The starting design was a 125-residue nanobody (VHH) set against an ABM domain-containing protein from Streptomyces. Every structure and binding outcome described here was computed, and none was measured in an assay. Residues are numbered sequentially along each chain, not by an antibody scheme.

Target sequence: MIARSWKVWTTVELAEQVAPYLERTGVGRARDTAGNQGAILMRRPAADGTVEFWLLTFWESEEAIRAFAGDDVGRAVLYPEDEAHFTRAAAEVDHFAVVTEG

Starting design: QVQLVESGGGSVQAGGSLRLSCAASGSLSRINVLGWFRQAPGKEREGVAALFTRSGNTYYANSVKGRFTVSLDNAKNTVYLQMNSLKPEDTALYYCAAREEFDRDWENPEIYDYWGQGTQVTVSA

Folding the sequences together gives this model.
Amino acid sequence: MIARSWKVWTTVELAEQVAPYLERTGVGRARDTAGNQGAILMRRPAADGTVEFWLLTFWESEEAIRAFAGDDVGRAVLYPEDEAHFTRAAAEVDHFAVVTEG
Amino acid sequence: QVQLVESGGGSVQAGGSLRLSCAASGSLSRINVLGWFRQAPGKEREGVAALFTRSGNTYYANSVKGRFTVSLDNAKNTVYLQMNSLKPEDTALYYCAAREEFDRDWENPEIYDYWGQGTQVTVSA
Repeated sequence: MIARSWKVWTTVELAEQVAPYLERTGVGRARDTAGNQGAILMRRPAADGTVEFWLLTFWESEEAIRAFAGDDVGRAVLYPEDEAHFTRAAAEVDHFAVVTEG
Repeated sequence: QVQLVESGGGSVQAGGSLRLSCAASGSLSRINVLGWFRQAPGKEREGVAALFTRSGNTYYANSVKGRFTVSLDNAKNTVYLQMNSLKPEDTALYYCAAREEFDRDWENPEIYDYWGQGTQVTVSA
């Protein structure tokens, strides 16, 4: 199982809009892709006064990730509507082999 | 890696127009923000215009709104800055810049990953 880690930032004012937006887009589209095994969306205050959102998605294989993200699996999947929701978004995505689940 | 080369600068009388070009060597497909900056002698580099490549939306400094237009020709890998109704205050060295990550703070030169060497624009009274 592979974990795919991605982060975005928004203003305090927009944070309440961003959560349901990410639930529909990042989470929803990942969960609708064959081979997805879960998604976790988390948030915290960032040091610069923005709100950080962290999206973890879980995948059975790299092939499943390619079905979601395309051939450049290390790049984030971004949508035109992201501009209205984020102040900043990571372009690169980290991948981890899941060793243990608790 | 993206390399950026500006061209189209020159001298023009106030009220005139110029179109700057920024040719990219390398793919712009990984670029989320394209910006134009300018620096007059003795001043700090300031943001002029930006294009967000995912949405196609454009943004402008208040001093140039309604006079300048930024655009992207994907087929030519070229960013343009159309400058109309030029004023002596627009005299500066103009740079194009590119950023891989999306960042709404397009006016901040420190966020940009790639820079051109600049093209001079001089507007005489």

The binder's CDR2 gathered around target E83, an acidic residue in a helix. Binder S55, N57 and Y59 hydrogen-bonded to it and F52 rested against it, while R54 reached target L78. CDR3 ran along a target strand, with backbone hydrogen bonds from binder F102 to target A89 and from binder R104 to target T87. In CDR1, R30 formed a salt bridge with target D72. Like charges sat close together at binder R30 and target R75, and at binder E100 and target E92. Each round edited the template, the best design up to that point, and was compared with it.

The first round changed E to F at position 101, in CDR3, where the glutamate lay against target A90 and A91. Predicted affinity was lower, and the template stayed. The variant could not be placed reliably on the target, so its contacts are unknown. This loop may be better matched by a flexible, polar side chain than by a rigid ring.

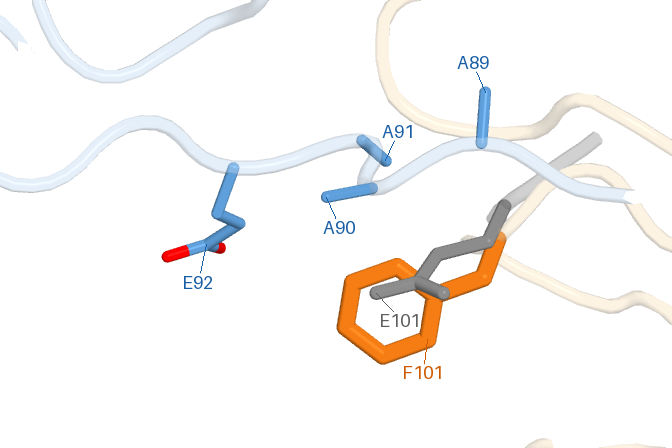
E to F at binder position 101 near target A89 to E92, with the old side chain gray, the new one orange and target residues blue. Each close-up shows one of several predicted models, with close polar atoms joined by dashes; some don't hold up in repeat predictions, and the text doesn't count them.

Round 2 changed F to L at position 102. The phenylalanine contacted target E83, F86, T87 and R88 and bonded through its backbone to A89. Predicted affinity rose, and the variant became the template. Leucine kept the backbone bond and settled against D82, E83, F86 and A89. Elsewhere, binder E101 gained a hydrogen bond to the backbone of target A91, and binder N57 lost its packing with E83. A smaller, more flexible hydrophobic group probably fitted better between helix and strand.

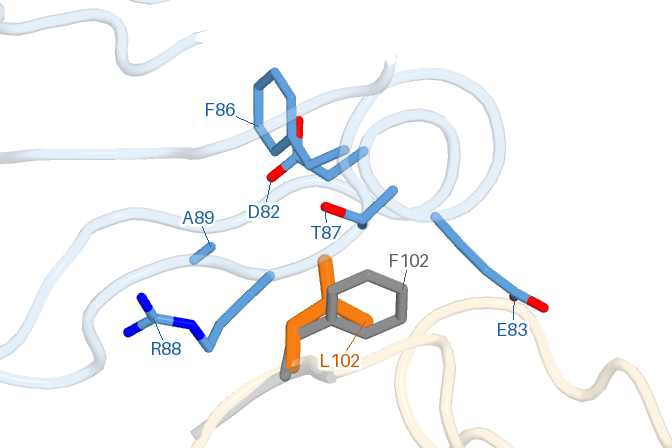
F to L at binder position 102, with target D82, E83 and F86 to A89.

Round 3 changed L to W at position 102, replacing the leucine that touched target D82, E83, F86 and A89. Predicted affinity was far lower, with no dependable binding mode, and leucine stayed. The order of leucine, then phenylalanine, then tryptophan suggests that room here is limited.

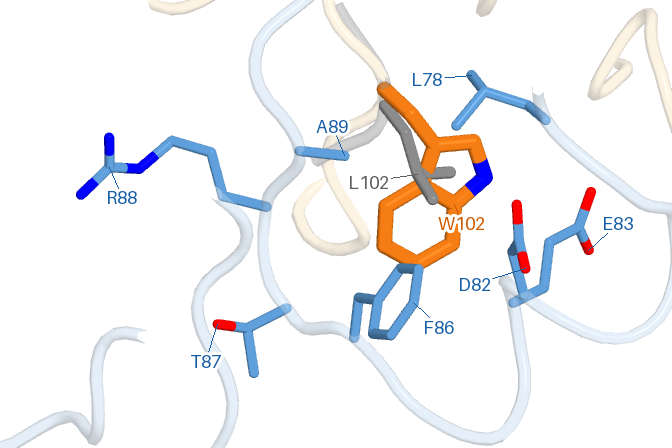
L to W at binder position 102, with target L78, D82, E83 and F86 to A89.

In round 4 the edit was R to G at position 104, in CDR3. The arginine hydrogen-bonded to the backbone of target E83 and A84, lay against E83 and T87, and paired its own backbone with T87. Predicted affinity fell sharply and the edit was dropped. No reliable arrangement emerged. Glycine has no side chain to offer the backbone oxygens near the helix end, which may have removed an anchor.

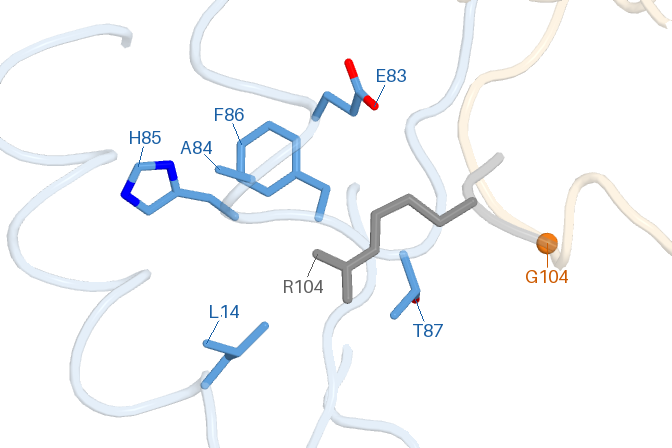
R to G at binder position 104, with the variant laid onto the earlier design's pose beside target L14 and E83 to T87.

Round 5 changed R to S at position 54, in CDR2, where the arginine now only grazed target Y79 and P80. Predicted affinity was about the same, so the template stood. Serine made similarly faint contact with L78, Y79 and P80. Binder N57 regained its packing with E83, but the E101 bond to A91 and the L102 contact with A89 were lost, and binder E100 again sat near the like-charged E92. Neither polar side chain seemed to make much use of this hydrophobic patch.

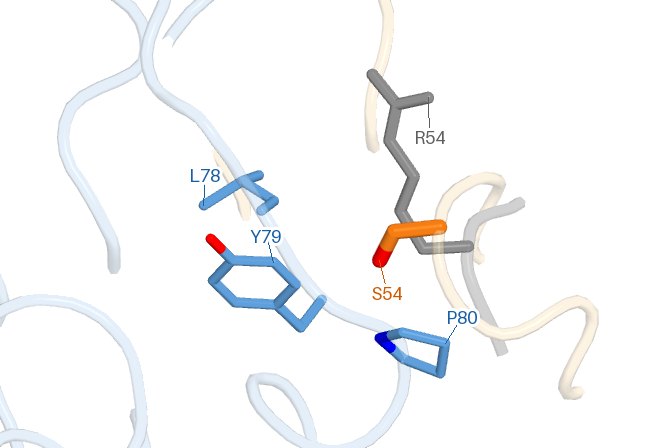
R to S at binder position 54, with target L78, Y79 and P80.

Round 6 changed R to Y at position 104, where the arginine bonded to the backbone of target E83, A84 and T87. The variant had much lower predicted affinity and was set aside, its position on the target uncertain. With both a tiny and a large replacement faring badly, the site probably depended on arginine's long, positively charged hydrogen-bond donor more than on bulk.

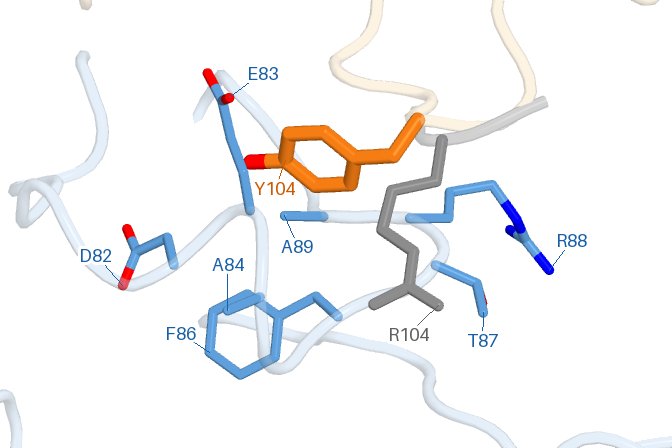
R to Y at binder position 104, with target D82 to A84 and F86 to A89.

In round 7 the edit was R to V at position 54, replacing the arginine that brushed target Y79 and P80. Predicted affinity was higher, and valine was carried forward. It nestled against L78, Y79 and P80, although binder E101 lost its bond to the A91 backbone. Since serine had made no difference, the gain likely came from adding a compact nonpolar surface and not merely from removing arginine.

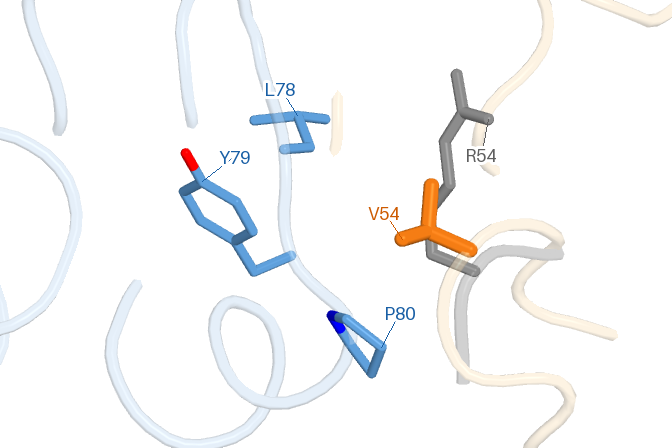
R to V at binder position 54, with target L78, Y79 and P80.

Round 8 changed N to S at position 32, a CDR1 residue in slight contact with target L78. Predicted affinity hardly moved, and asparagine was kept. The serine formed a hydrogen bond to target R75. Such a bond at the rim of an interface may do little more than replace one to water.

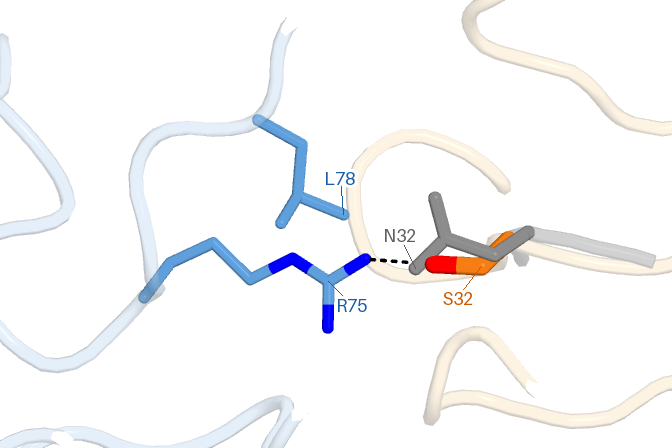
N to S at binder position 32, with target R75 and L78.

Round 9 changed F to Y at position 52, the CDR2 ring resting on target E83. Predicted affinity was essentially unchanged, as was the template. Tyrosine leaned on E83 too, and its hydroxyl apparently found no partner on the target.

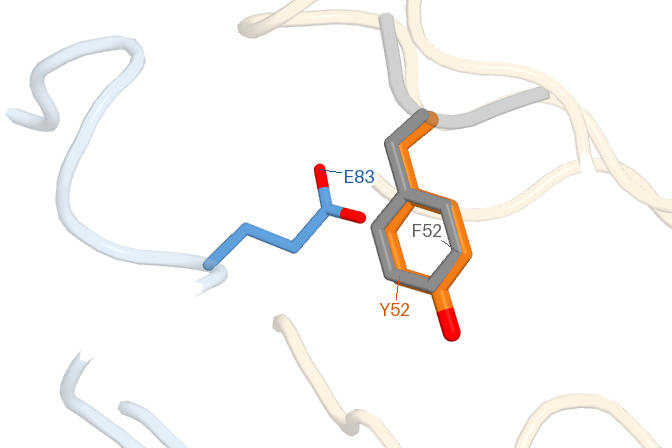
F to Y at binder position 52, with target E83.

In round 10 the edit was Y to F at position 59. This tyrosine both lay against target E83 and hydrogen-bonded to it. Predicted affinity dropped, so tyrosine stayed. Phenylalanine kept the ring contact but lost the bond. Because the two differ only by a hydroxyl, that bond to the acidic side chain was the likely source of the difference.

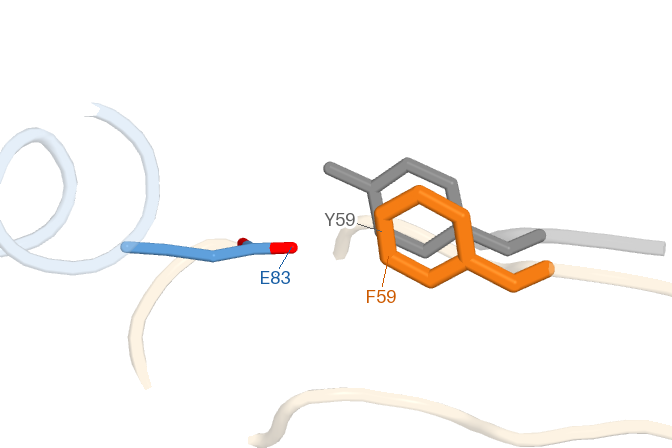
Y to F at binder position 59, with target E83.

Round 11 changed R to A at position 99, in CDR3, where the arginine sat close to the positive charge of target R88. The result was higher predicted affinity and a new template. Alanine made no lasting contact with the target, and binder L102 lost touch with F86. With no contact gained, relief of charge repulsion is the most plausible reason.

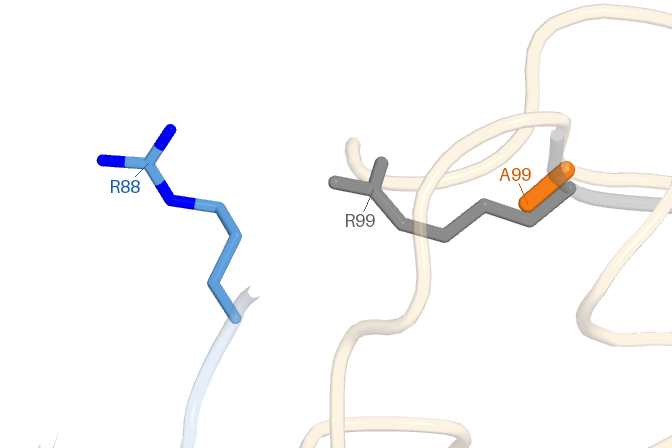
R to A at binder position 99, with target R88.

Round 12 changed S to D at position 55, in CDR2. The serine touched target P80 and hydrogen-bonded to E83. Predicted affinity stayed roughly level, and serine remained. Aspartate contacted P80 and E83 but traded the hydrogen bond for a nearby like charge. Binder N57 picked up a bond to E83, L102 shifted from A89 toward L78, and V54 lost P80. The neighboring bond may have compensated, with aspartate small enough to fit.

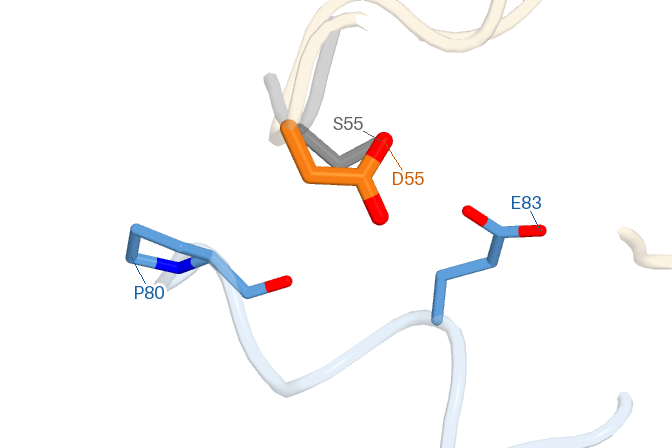
S to D at binder position 55, with target P80 and E83.

In round 13 the edit was S to L at position 55, again replacing the serine beside target P80 and E83. Predicted affinity was far lower and the template stood. The modelling found no convincing placement. A larger, nonpolar side chain may have crowded E83 and shielded its charge from water without offering a bond.

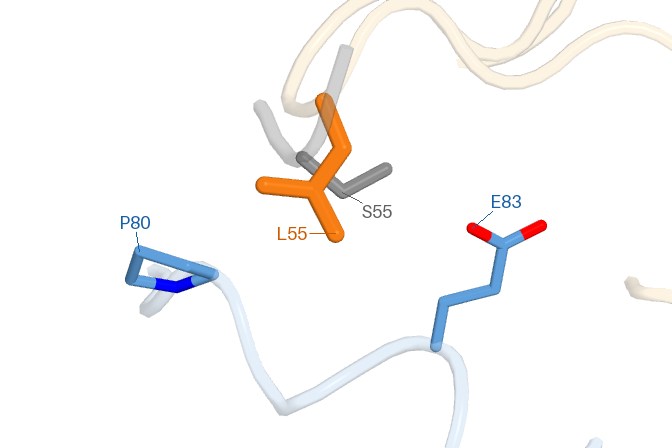
S to L at binder position 55, with target P80 and E83.

Round 14 changed F to W at position 52, whose phenylalanine lay against target E83. Predicted affinity dropped steeply, and the edit was not kept. Tryptophan still touched E83, and binder N57 even gained a hydrogen bond and packing there. These contacts do not explain the loss, though the wider double ring may have caused strain where tyrosine had not.

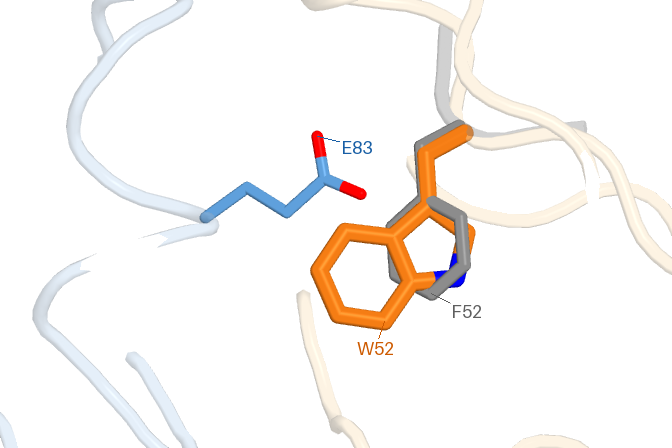
F to W at binder position 52, with target E83.

Round 15 changed S to W at position 55, where serine contacted target P80 and bonded to E83. This gave much lower predicted affinity and no trustworthy pose, so serine stayed. Taken with aspartate and leucine, the result suggests that the spot accepts only small, polar residues.

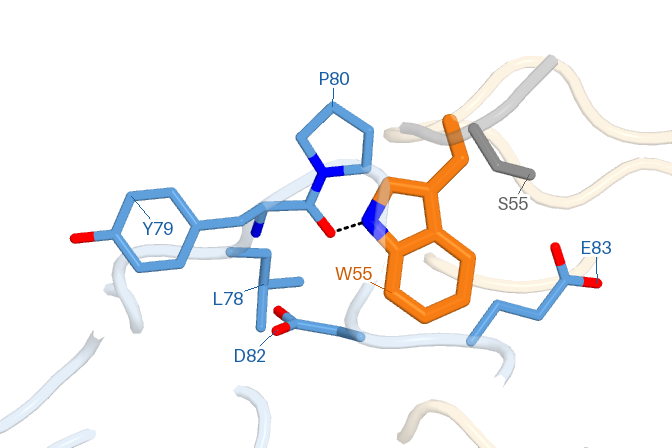
S to W at binder position 55, with target L78, Y79, P80, D82 and E83.

In round 16 the edit was E to Y at position 101. By now the glutamate formed a salt bridge with target R88 as well as touching A90 and A91. Predicted affinity was lower, and glutamate was retained. Tyrosine spread across target W9, R88, A89 and A90 but could not form the salt bridge. Binder R30 moved against target G74, losing both its backbone bond to R75 and its closeness to that charge. As with phenylalanine earlier, a ring seemed a poor substitute for an acid near R88.

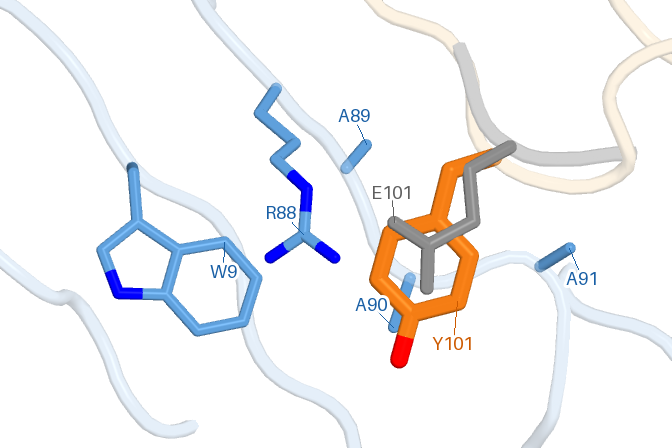
E to Y at binder position 101, with target W9 and R88 to A91.

Round 17 changed I to R at position 31, a CDR1 residue that only just reached target R75. Predicted affinity showed no real change, and the template stayed. The arginine made no consistent target contact, while binder R30 came to rest against D72 and binder E100 no longer sat close to E92. The position probably lay too far out to matter much.

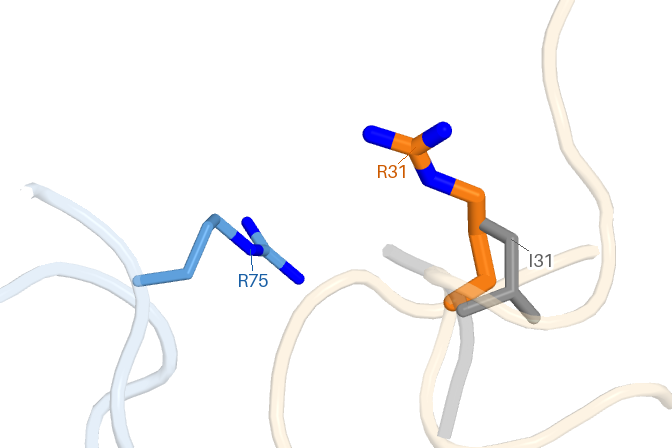
I to R at binder position 31, with target R75.

The best design overall carried F to L at position 102, R to V at position 54 and R to A at position 99. Its predicted affinity was far higher than that of the starting design, and the modelled interface was of moderate confidence.

Final design: QVQLVESGGGSVQAGGSLRLSCAASGSLSRINVLGWFRQAPGKEREGVAALFTVSGNTYYANSVKGRFTVSLDNAKNTVYLQMNSLKPEDTALYYCAAAEELDRDWENPEIYDYWGQGTQVTVSA

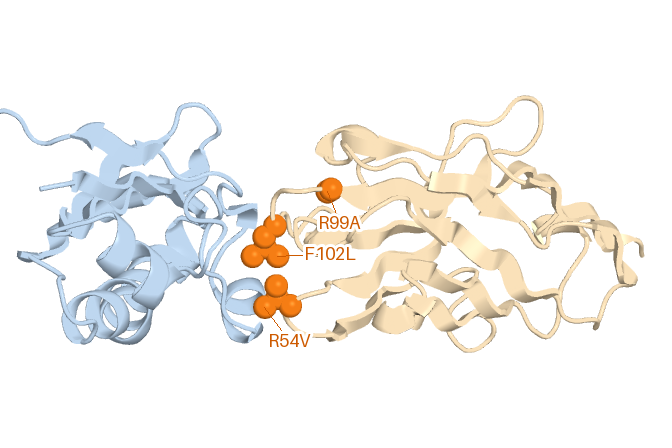
The whole final complex, with the target pale blue, the binder pale orange and the side chains that differ from the start as orange spheres.

The predictions favored a binder that surrounds target E83 and pairs with the strand from T87 to A89. In CDR2, that meant a hydrogen-bonding tyrosine at position 59, a single aromatic ring at 52, a small polar residue at 55, and a compact hydrophobe such as valine at 54 for target L78, Y79 and P80. In CDR3, it meant leucine at 102, arginine at 104 to engage the target backbone, and glutamate at 101 with a small neutral residue at 99 to suit target R88. Binder R30 formed salt bridges with target D72 and E92 but was never varied, and the edits at 31 and 32 mattered little. The predictions argued against bulky residues at 55, tryptophan at 52 or 102, aromatic rings at 101, a positive charge at 99, and giving up the hydroxyl at 59 or the arginine at 104.